The target is a cytidine deaminase from the PVC group of bacteria.

Target sequence: MSLERWIELAWEVREHAYAPYSQFRVGAVLVGSQGQCFQGCNVENLSFGLTNCAERVALGSAVAAGVREICQVVVVADTEIPISPCGACRQVLAEFGNPEVWLVNRHRSEVFRLEDLLPRAREGILDRRGD

Starting nanobody, numbered sequentially along the chain: QVQLQESGGGLVQPGGSLRLSCAASGSTFGISSMGWYRQDPGKGRELVALIMKNGLEVYAGSVKGRFTISRDNAKNTVYLEMSSLKPEDTAVYYCNAEVKTGEDEYEDFWGQGTQVTVSS

Modelled complex:
């Protein structure tokens, strides 16, 4: 599946972002193991800690559709440098695989494995293999 | 029907530089992106850098700031300028061209690969 199409979908959904306080709009696309695409955009709250990031909105749609493995994540924002998911999004996404994460602005993209952005995310004191 | 000719690999010391080039020939009108992947033995190919038809440059985070991709459209050729090379950059580097064959249909073409070795 082409990165070009995923980026298009991410920019498209970004236009629906609800960000009246910061004016910072983010679009995301998550791709499942069978090529399923899920779009999300941020839903900002005046209490910024209650904001739902684009990646987590897209993840909610993926899980609701029965998808449990995410292979690709595309994040777009109109910034001078490509920006990465916040720490909360990295942690949440780590529950669903080790996807490639494409950080995209209008001019360039960077790609990382999620593990490189948050190493050892699933290794903790409760790691008893009780998944 | 797309043929890729790679050149520029070799042996270099850490901190050194290399320039890879890849020329595309054949049915090149549908090329949507060109770039470079690399592969260690027994592992899959990983993206290093690519440049899309619209000019968007994509880099793996591990090479950001050290590698630069560029394109000469008149020659259907892409270049990878590699600087500040590290031993972990040692791999076979494969040129890739993605060709759009339909609405959401794409086909990948690969070069033969060129060895880059960074050793002290």
């Amino acid at each position: 599946m082409s990165l070009e199409r995923w980026i298009e979908l991410a920019w498209e959904v970004r236009e629906h972002a609800y960000a009246p306080y910061s004016q910072f709009r983010v679009g995301a696309v998550l791709v499942g193991s069978q090529g399923q695409c899920f779009q999300g955009c941020n839903v900002e709250n005046l209490s910024f800690g209650l904001t739902n990031c684009a990646e987590r909105v897209a993840l909610g749609s993926a899980v609701a559709a029965g998808v449990r493995e995410i292979c690709q994540v595309v994040v777009v924002a109109d910034t001078e440098i490509p920006i990465s998911p916040c720490g909360a999004c990295r942690q949440v996404l780590a529950e669903f695989g080790n996807p490639e994460v494409w950080l995209v602005n209008r001019h360039r993209s960077e790609v990382f494995r999620l593990e490189d952005l948050l190493p050892r995310a699933r290794e903790g004191i409760l790691d008893r293999r009780g998944d | 029907q797309v043929q890729l000719q790679e050149s520029g690999g070799g042996l270099v010391q850490p901190g050194g530089s290399l320039r890879l080039s890849c020329a595309a020939s054949g049915s090149t009108f549908g090329i949507s992106s060109m770039g470079w992947y690399r592969q260690d033995p027994g592992k899959g190919r990983e993206l290093v850098a690519l440049i899309m038809k619209n000019g968007l440059e994509v880099y793996a985070g591990s090479v950001k700031g050290r590698f630069t991709i560029s394109r000469d459209n008149a020659k259907n050729t892409v270049y990878l300028e590699m600087s500040s090379l590290k031993p972990e950059d040692t791999a076979v580097y494969y040129c890739n061209a993605e060709v759009k064959t339909g609405e959401d249909e794409y086909e990948d073409f690969w070069g033969q690969g060129t060895q880059v070795t960074v050793s002290s």

All structures and outcomes described here are computed predictions, and none has been checked by experiment.

## Design 1

L56→H + D104→A was predicted to strengthen binding greatly and became the parent. In CDR2, L56 had rested against target H107 and R108. Histidine kept that packing and added hydrogen bonds to target S109 and the H107 backbone, while binder M52 gained contact with target L3. In CDR3, D104 had only grazed target R5, and alanine made no lasting contact. A ring that both packs and hydrogen-bonds plausibly suits this polar patch, although the two changes were not separated.

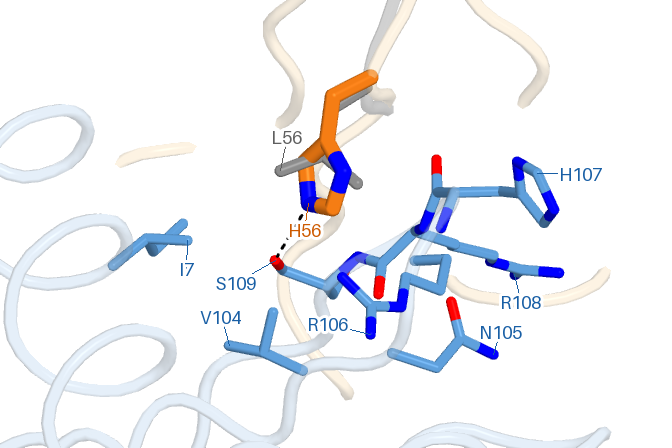
L56→H near target H107, R108 and S109, with the old side chain gray, the new one orange and the target's residues blue. The close-ups each come from a single predicted structure, whose polar contacts are dashed; a bond that most other predictions lack is treated as absent in the text.

## Design 2

V58→Q ranked far below the parent. This CDR2 valine had sat against target L3, W102 and S109, and with glutamine no reliable binding pose emerged. The site may have too little room for a longer side chain.

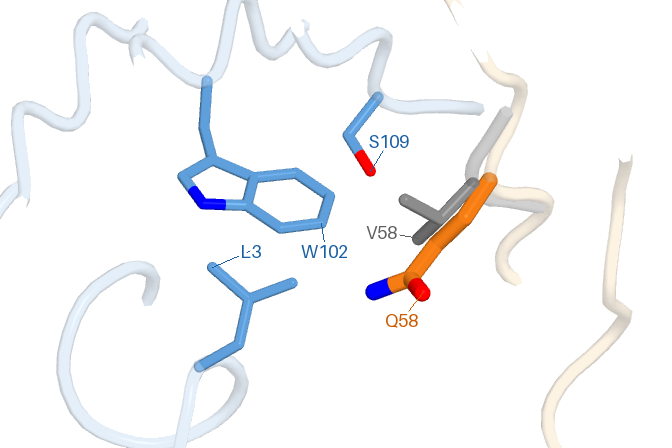
V58→Q with target L3, W102 and S109.

## Design 3

With D108→W in CDR3, binding was predicted to weaken. The aspartate had just brushed target M1. Tryptophan found no steady partner, and binder E98 lost its packing and hydrogen bond with M1, suggesting that a peripheral residue can support another's contacts.

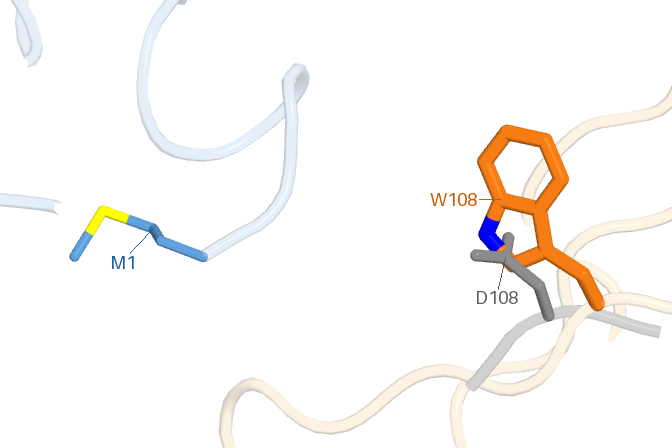
D108→W beside target M1.

## Design 4

H56→N + E57→L, both in CDR2, was far inferior by the score. In the parent, H56 packed and hydrogen-bonded along target residues 107–109, while E57 paired backbone to backbone with target H107 and S109. The variant could not be placed with confidence. Asparagine is polar but lacks histidine's ring, though the leucine may also have contributed.

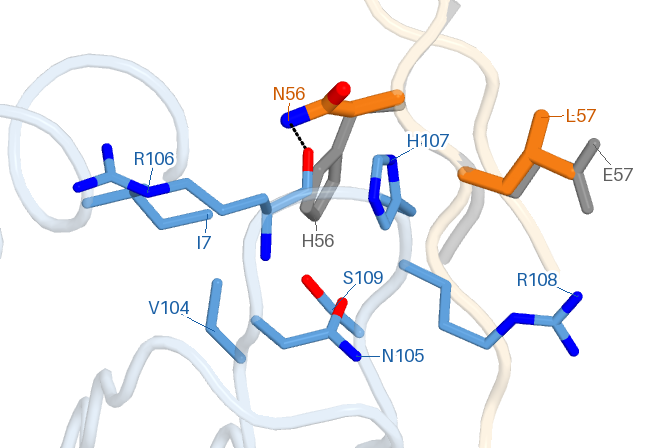
H56→N + E57→L near target H107, R108 and S109.

## Design 5

G55→R + Y59→A, also in CDR2, ranked lower than the parent. Arginine, like glycine, hardly reached target H107. Alanine retained the backbone hydrogen bonds to target S109 and V111 but gave up tyrosine's packing on target R108, and binder E98 lost hold of target M1. Aromatic rings lie well against arginine, so removing this one may have been costly.

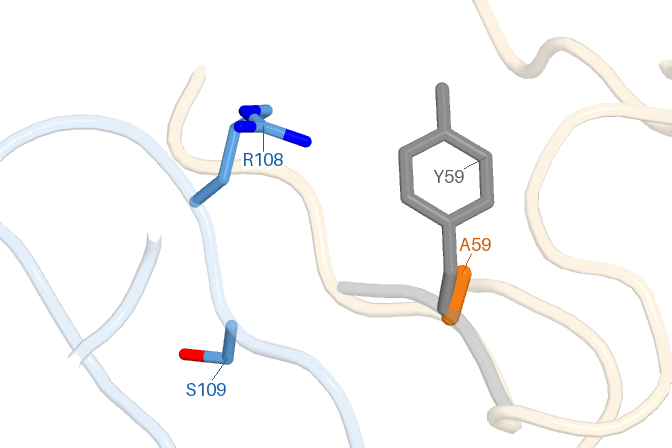
Y59→A with target R108 and S109.

## Design 6

The design carrying V58→I + Y106→E was predicted to bind more weakly. Isoleucine touched target S109 but no longer L3 or W102. In CDR3, glutamate lost tyrosine's contact with target S2. Binder L47 and M52 also lost their packing on target W102 and L3, respectively, and E98 its hydrogen bond to target M1. Extra bulk at 58 may have pried the hydrophobic patch apart, but either change could be responsible.

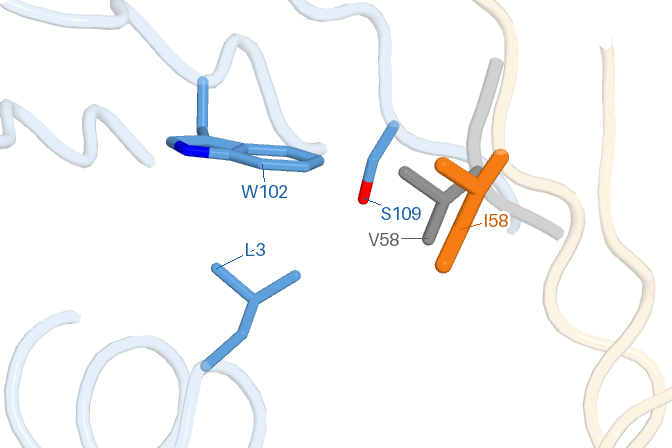
V58→I with target L3, W102 and S109.

## Design 7

Y106→I alone ranked below the parent. Tyrosine had leaned on target S2, whereas isoleucine made no stable contact, and binder E98 again let go of target M1. Hydrophobicity was apparently no substitute for the long, flat ring.

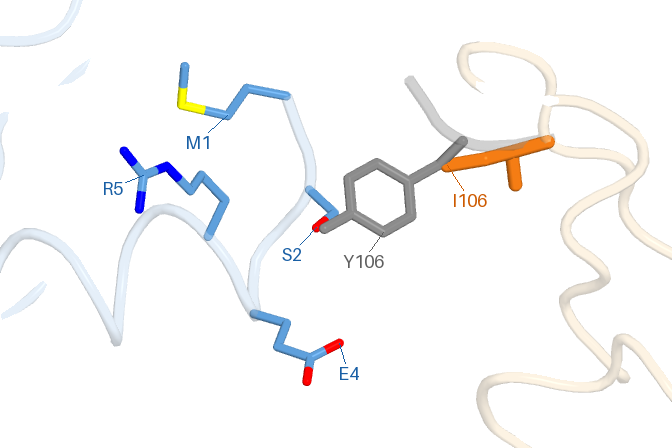
Y106→I near target M1, S2, E4 and R5.

## Design 8

D108→I was inferior by the score. The aspartate's faint contact with target M1 disappeared, with no other loss to explain the result. Since tryptophan had also fared poorly, an acid may suit this spot beside the amino terminus of the modelled target chain.

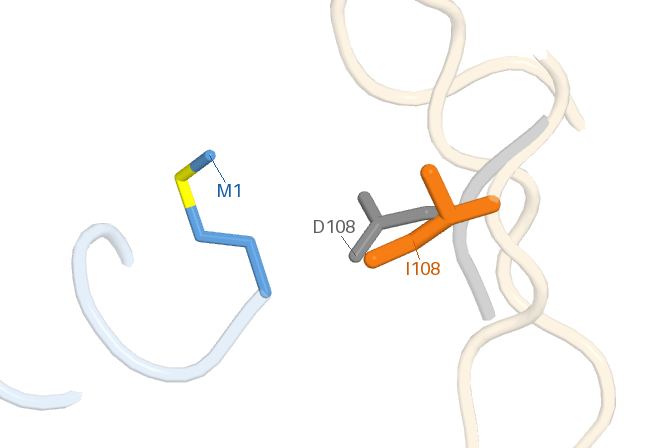
D108→I beside target M1.

## Design 9

M52→V + E57→L was predicted to weaken binding sharply. In CDR2, methionine had reached target L3 and E4, and the shorter valine held neither. Leucine preserved the backbone bonds of position 57 and added packing on target R108, while binder E98 lost target M1. Methionine's lost reach is a likely cause, although E57→L had now appeared in two designs that fell steeply.

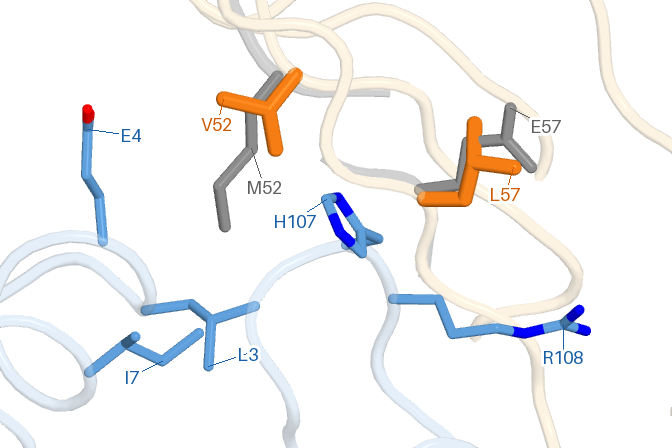
M52→V + E57→L with target L3, E4, H107 and R108.

## Design 10

V58→K + E98→I ranked much lower. Valine's packing on target L3, W102 and S109 and the CDR3 glutamate's hydrogen bond to target M1 gave way to a complex with no dependable pose. A long, charged lysine probably fits poorly beside leucine and tryptophan, but its effect was not isolated.

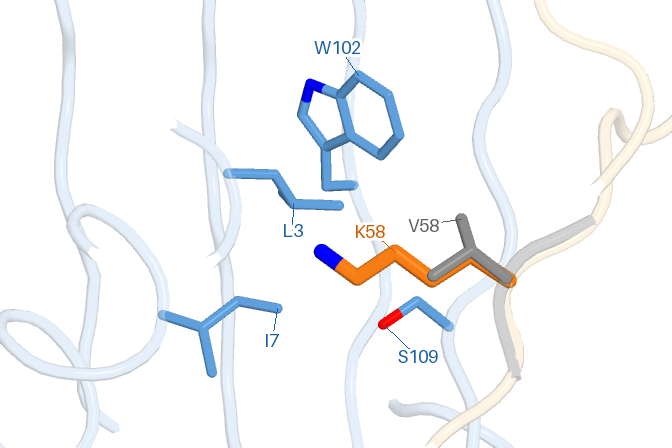
V58→K laid onto the parent's pose, with target L3, I7, W102 and S109.

## Design 11

For H56→G + E98→S, the prediction was much weaker binding. Glycine removed the ring that had engaged target H107, R108 and S109, and serine shortened the side chain that had reached target M1. The pose was uncertain, perhaps because both CDRs were trimmed at a point of attachment.

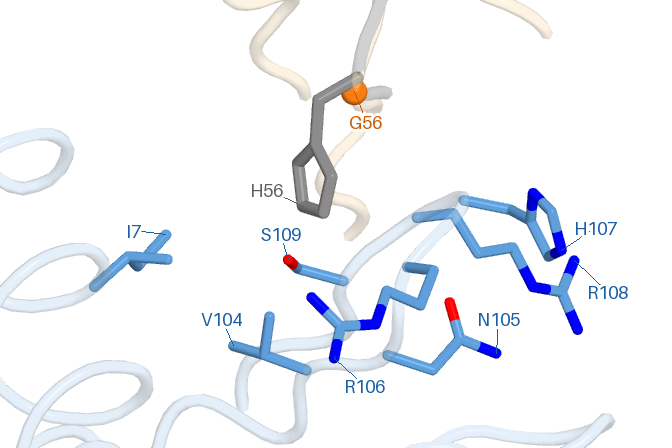
H56→G near target H107, R108 and S109.

## Design 12

E98→I + D108→V fell far below the parent in rank. The glutamate had packed on target M1 and hydrogen-bonded to its backbone, with the aspartate close by. Neither replacement kept a steady contact. These hydrocarbon side chains cannot accept hydrogen bonds, which probably matters at this end of the target.

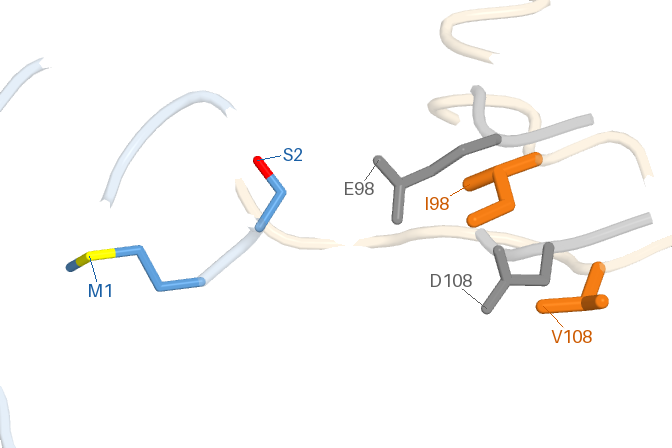
E98→I + D108→V near target M1 and S2.

## Design 13

V58→S was predicted to bind more tightly and was adopted as the parent. Serine traded valine's packing on target L3, W102 and S109 for a hydrogen bond to S109. New packing appeared between binder L50 and target L3, binder H56 and target I7, and binder Y106 and target R5. Considering glutamine, isoleucine and lysine too, a small side chain seemed to let the surfaces settle together, with the hydroxyl supplying a polar link.

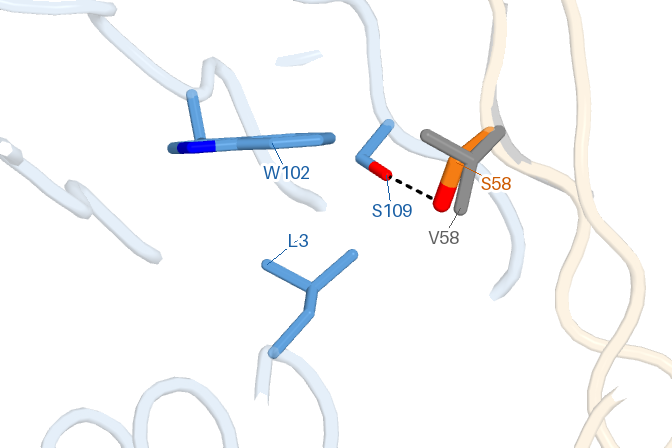
V58→S with target L3, W102 and S109.

## Design 14

G55→D + K100→R was superior by the score and became the next parent. Aspartate, like glycine, only skimmed target H107. In CDR3, lysine had lacked a steady partner, but arginine formed salt bridges with target E4 and E8, despite lying near the like-charged target R5. Binder E103 gained packing and a salt bridge with R5, while L50 lost target L3. Arginine's broad charged group plausibly suits two glutamates a helical turn apart, though the gain belongs to the pair of changes.

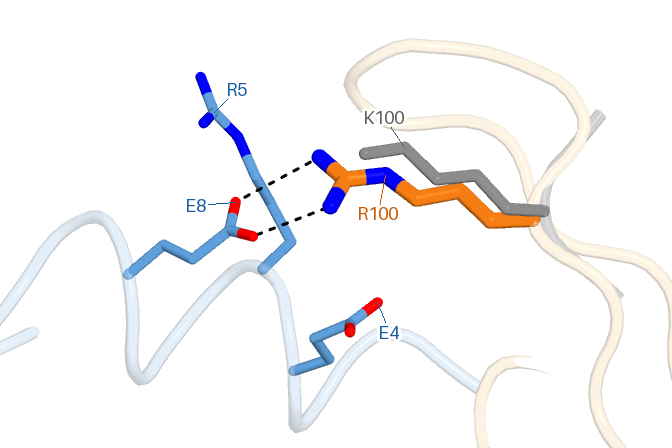
K100→R with target E4, R5 and E8.

## Design 15

Y59→R + Y106→N ranked lower than this parent. Arginine kept the backbone bonds at 59 and gained a salt bridge to target E110, but replaced ring packing on target R108 with a neighbouring positive charge. Y106 had by now been packing on target E4 and R5 and hydrogen-bonding to E4, whereas asparagine touched only target S2. The new salt bridge apparently did not make up for two lost tyrosines.

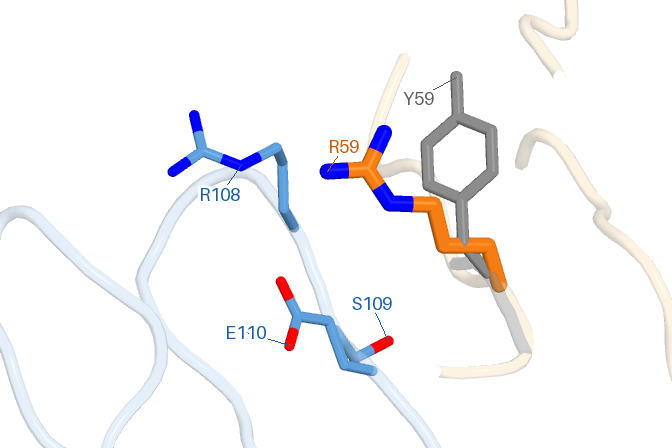
Y59→R with target R108, S109 and E110.

## Design 16

Y106→D was predicted to weaken binding. Aspartate lost tyrosine's hold on target E4 and R5 and merely grazed M1 and S2. Binder R100 no longer lay near target R5, but E103 lost its packing and salt bridge there. As with the other replacements at 106, the missing ring seemed to leave CDR3 less well seated.

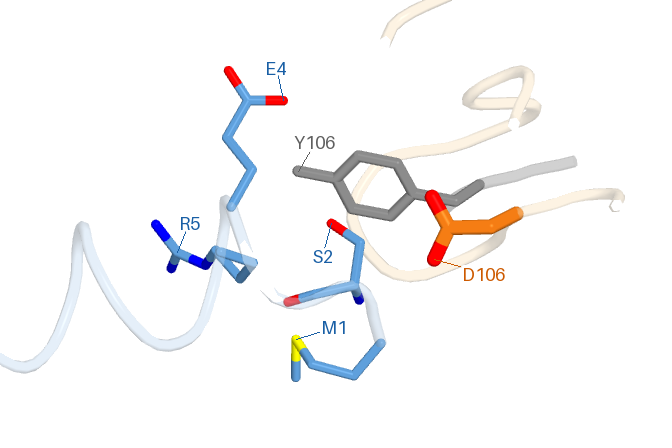
Y106→D near target M1, S2, E4 and R5.

## What the target wants

Design 14 was the overall best, carrying G55→D + L56→H + V58→S + K100→R + D104→A. It ranked far above the starting nanobody and had a confidently predicted interface.

Final sequence: QVQLQESGGGLVQPGGSLRLSCAASGSTFGISSMGWYRQDPGKGRELVALIMKNDHESYAGSVKGRFTISRDNAKNTVYLEMSSLKPEDTAVYYCNAEVRTGEAEYEDFWGQGTQVTVSS

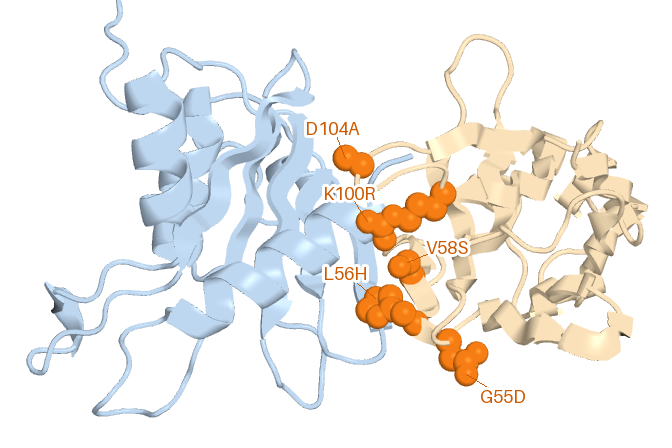
The whole final complex, with the target pale blue, the binder pale orange and side chains that differ from the start as orange spheres.

The predictions favor a binder that holds two regions. Along the target's 107–111 loop and strand, binder residues 57, 59 and 61 pair through their backbones. The preferred side chains here are histidine at 56 for packing and hydrogen bonding, a small serine at 58 facing target S109, and tyrosine at 59 against target R108. Framework L47 and K64, never varied, meet target W102 and E110.

At the target's amino terminus and first helix, the predictions favor a long hydrophobic M52 against L3 and E4, and acids at binder 98 and 108 near M1. They also favor matched charges, with binder R100 facing target E4 and E8 and binder E103 facing target R5, alongside the ring of binder Y106.

The clearest things to avoid, each seen in single changes, are a longer side chain at binder 58, hydrophobic replacements at 108 and loss of the tyrosine at 106. Paired changes also argue, less directly, against giving up the binder's M52, H56, E57, Y59 or E98.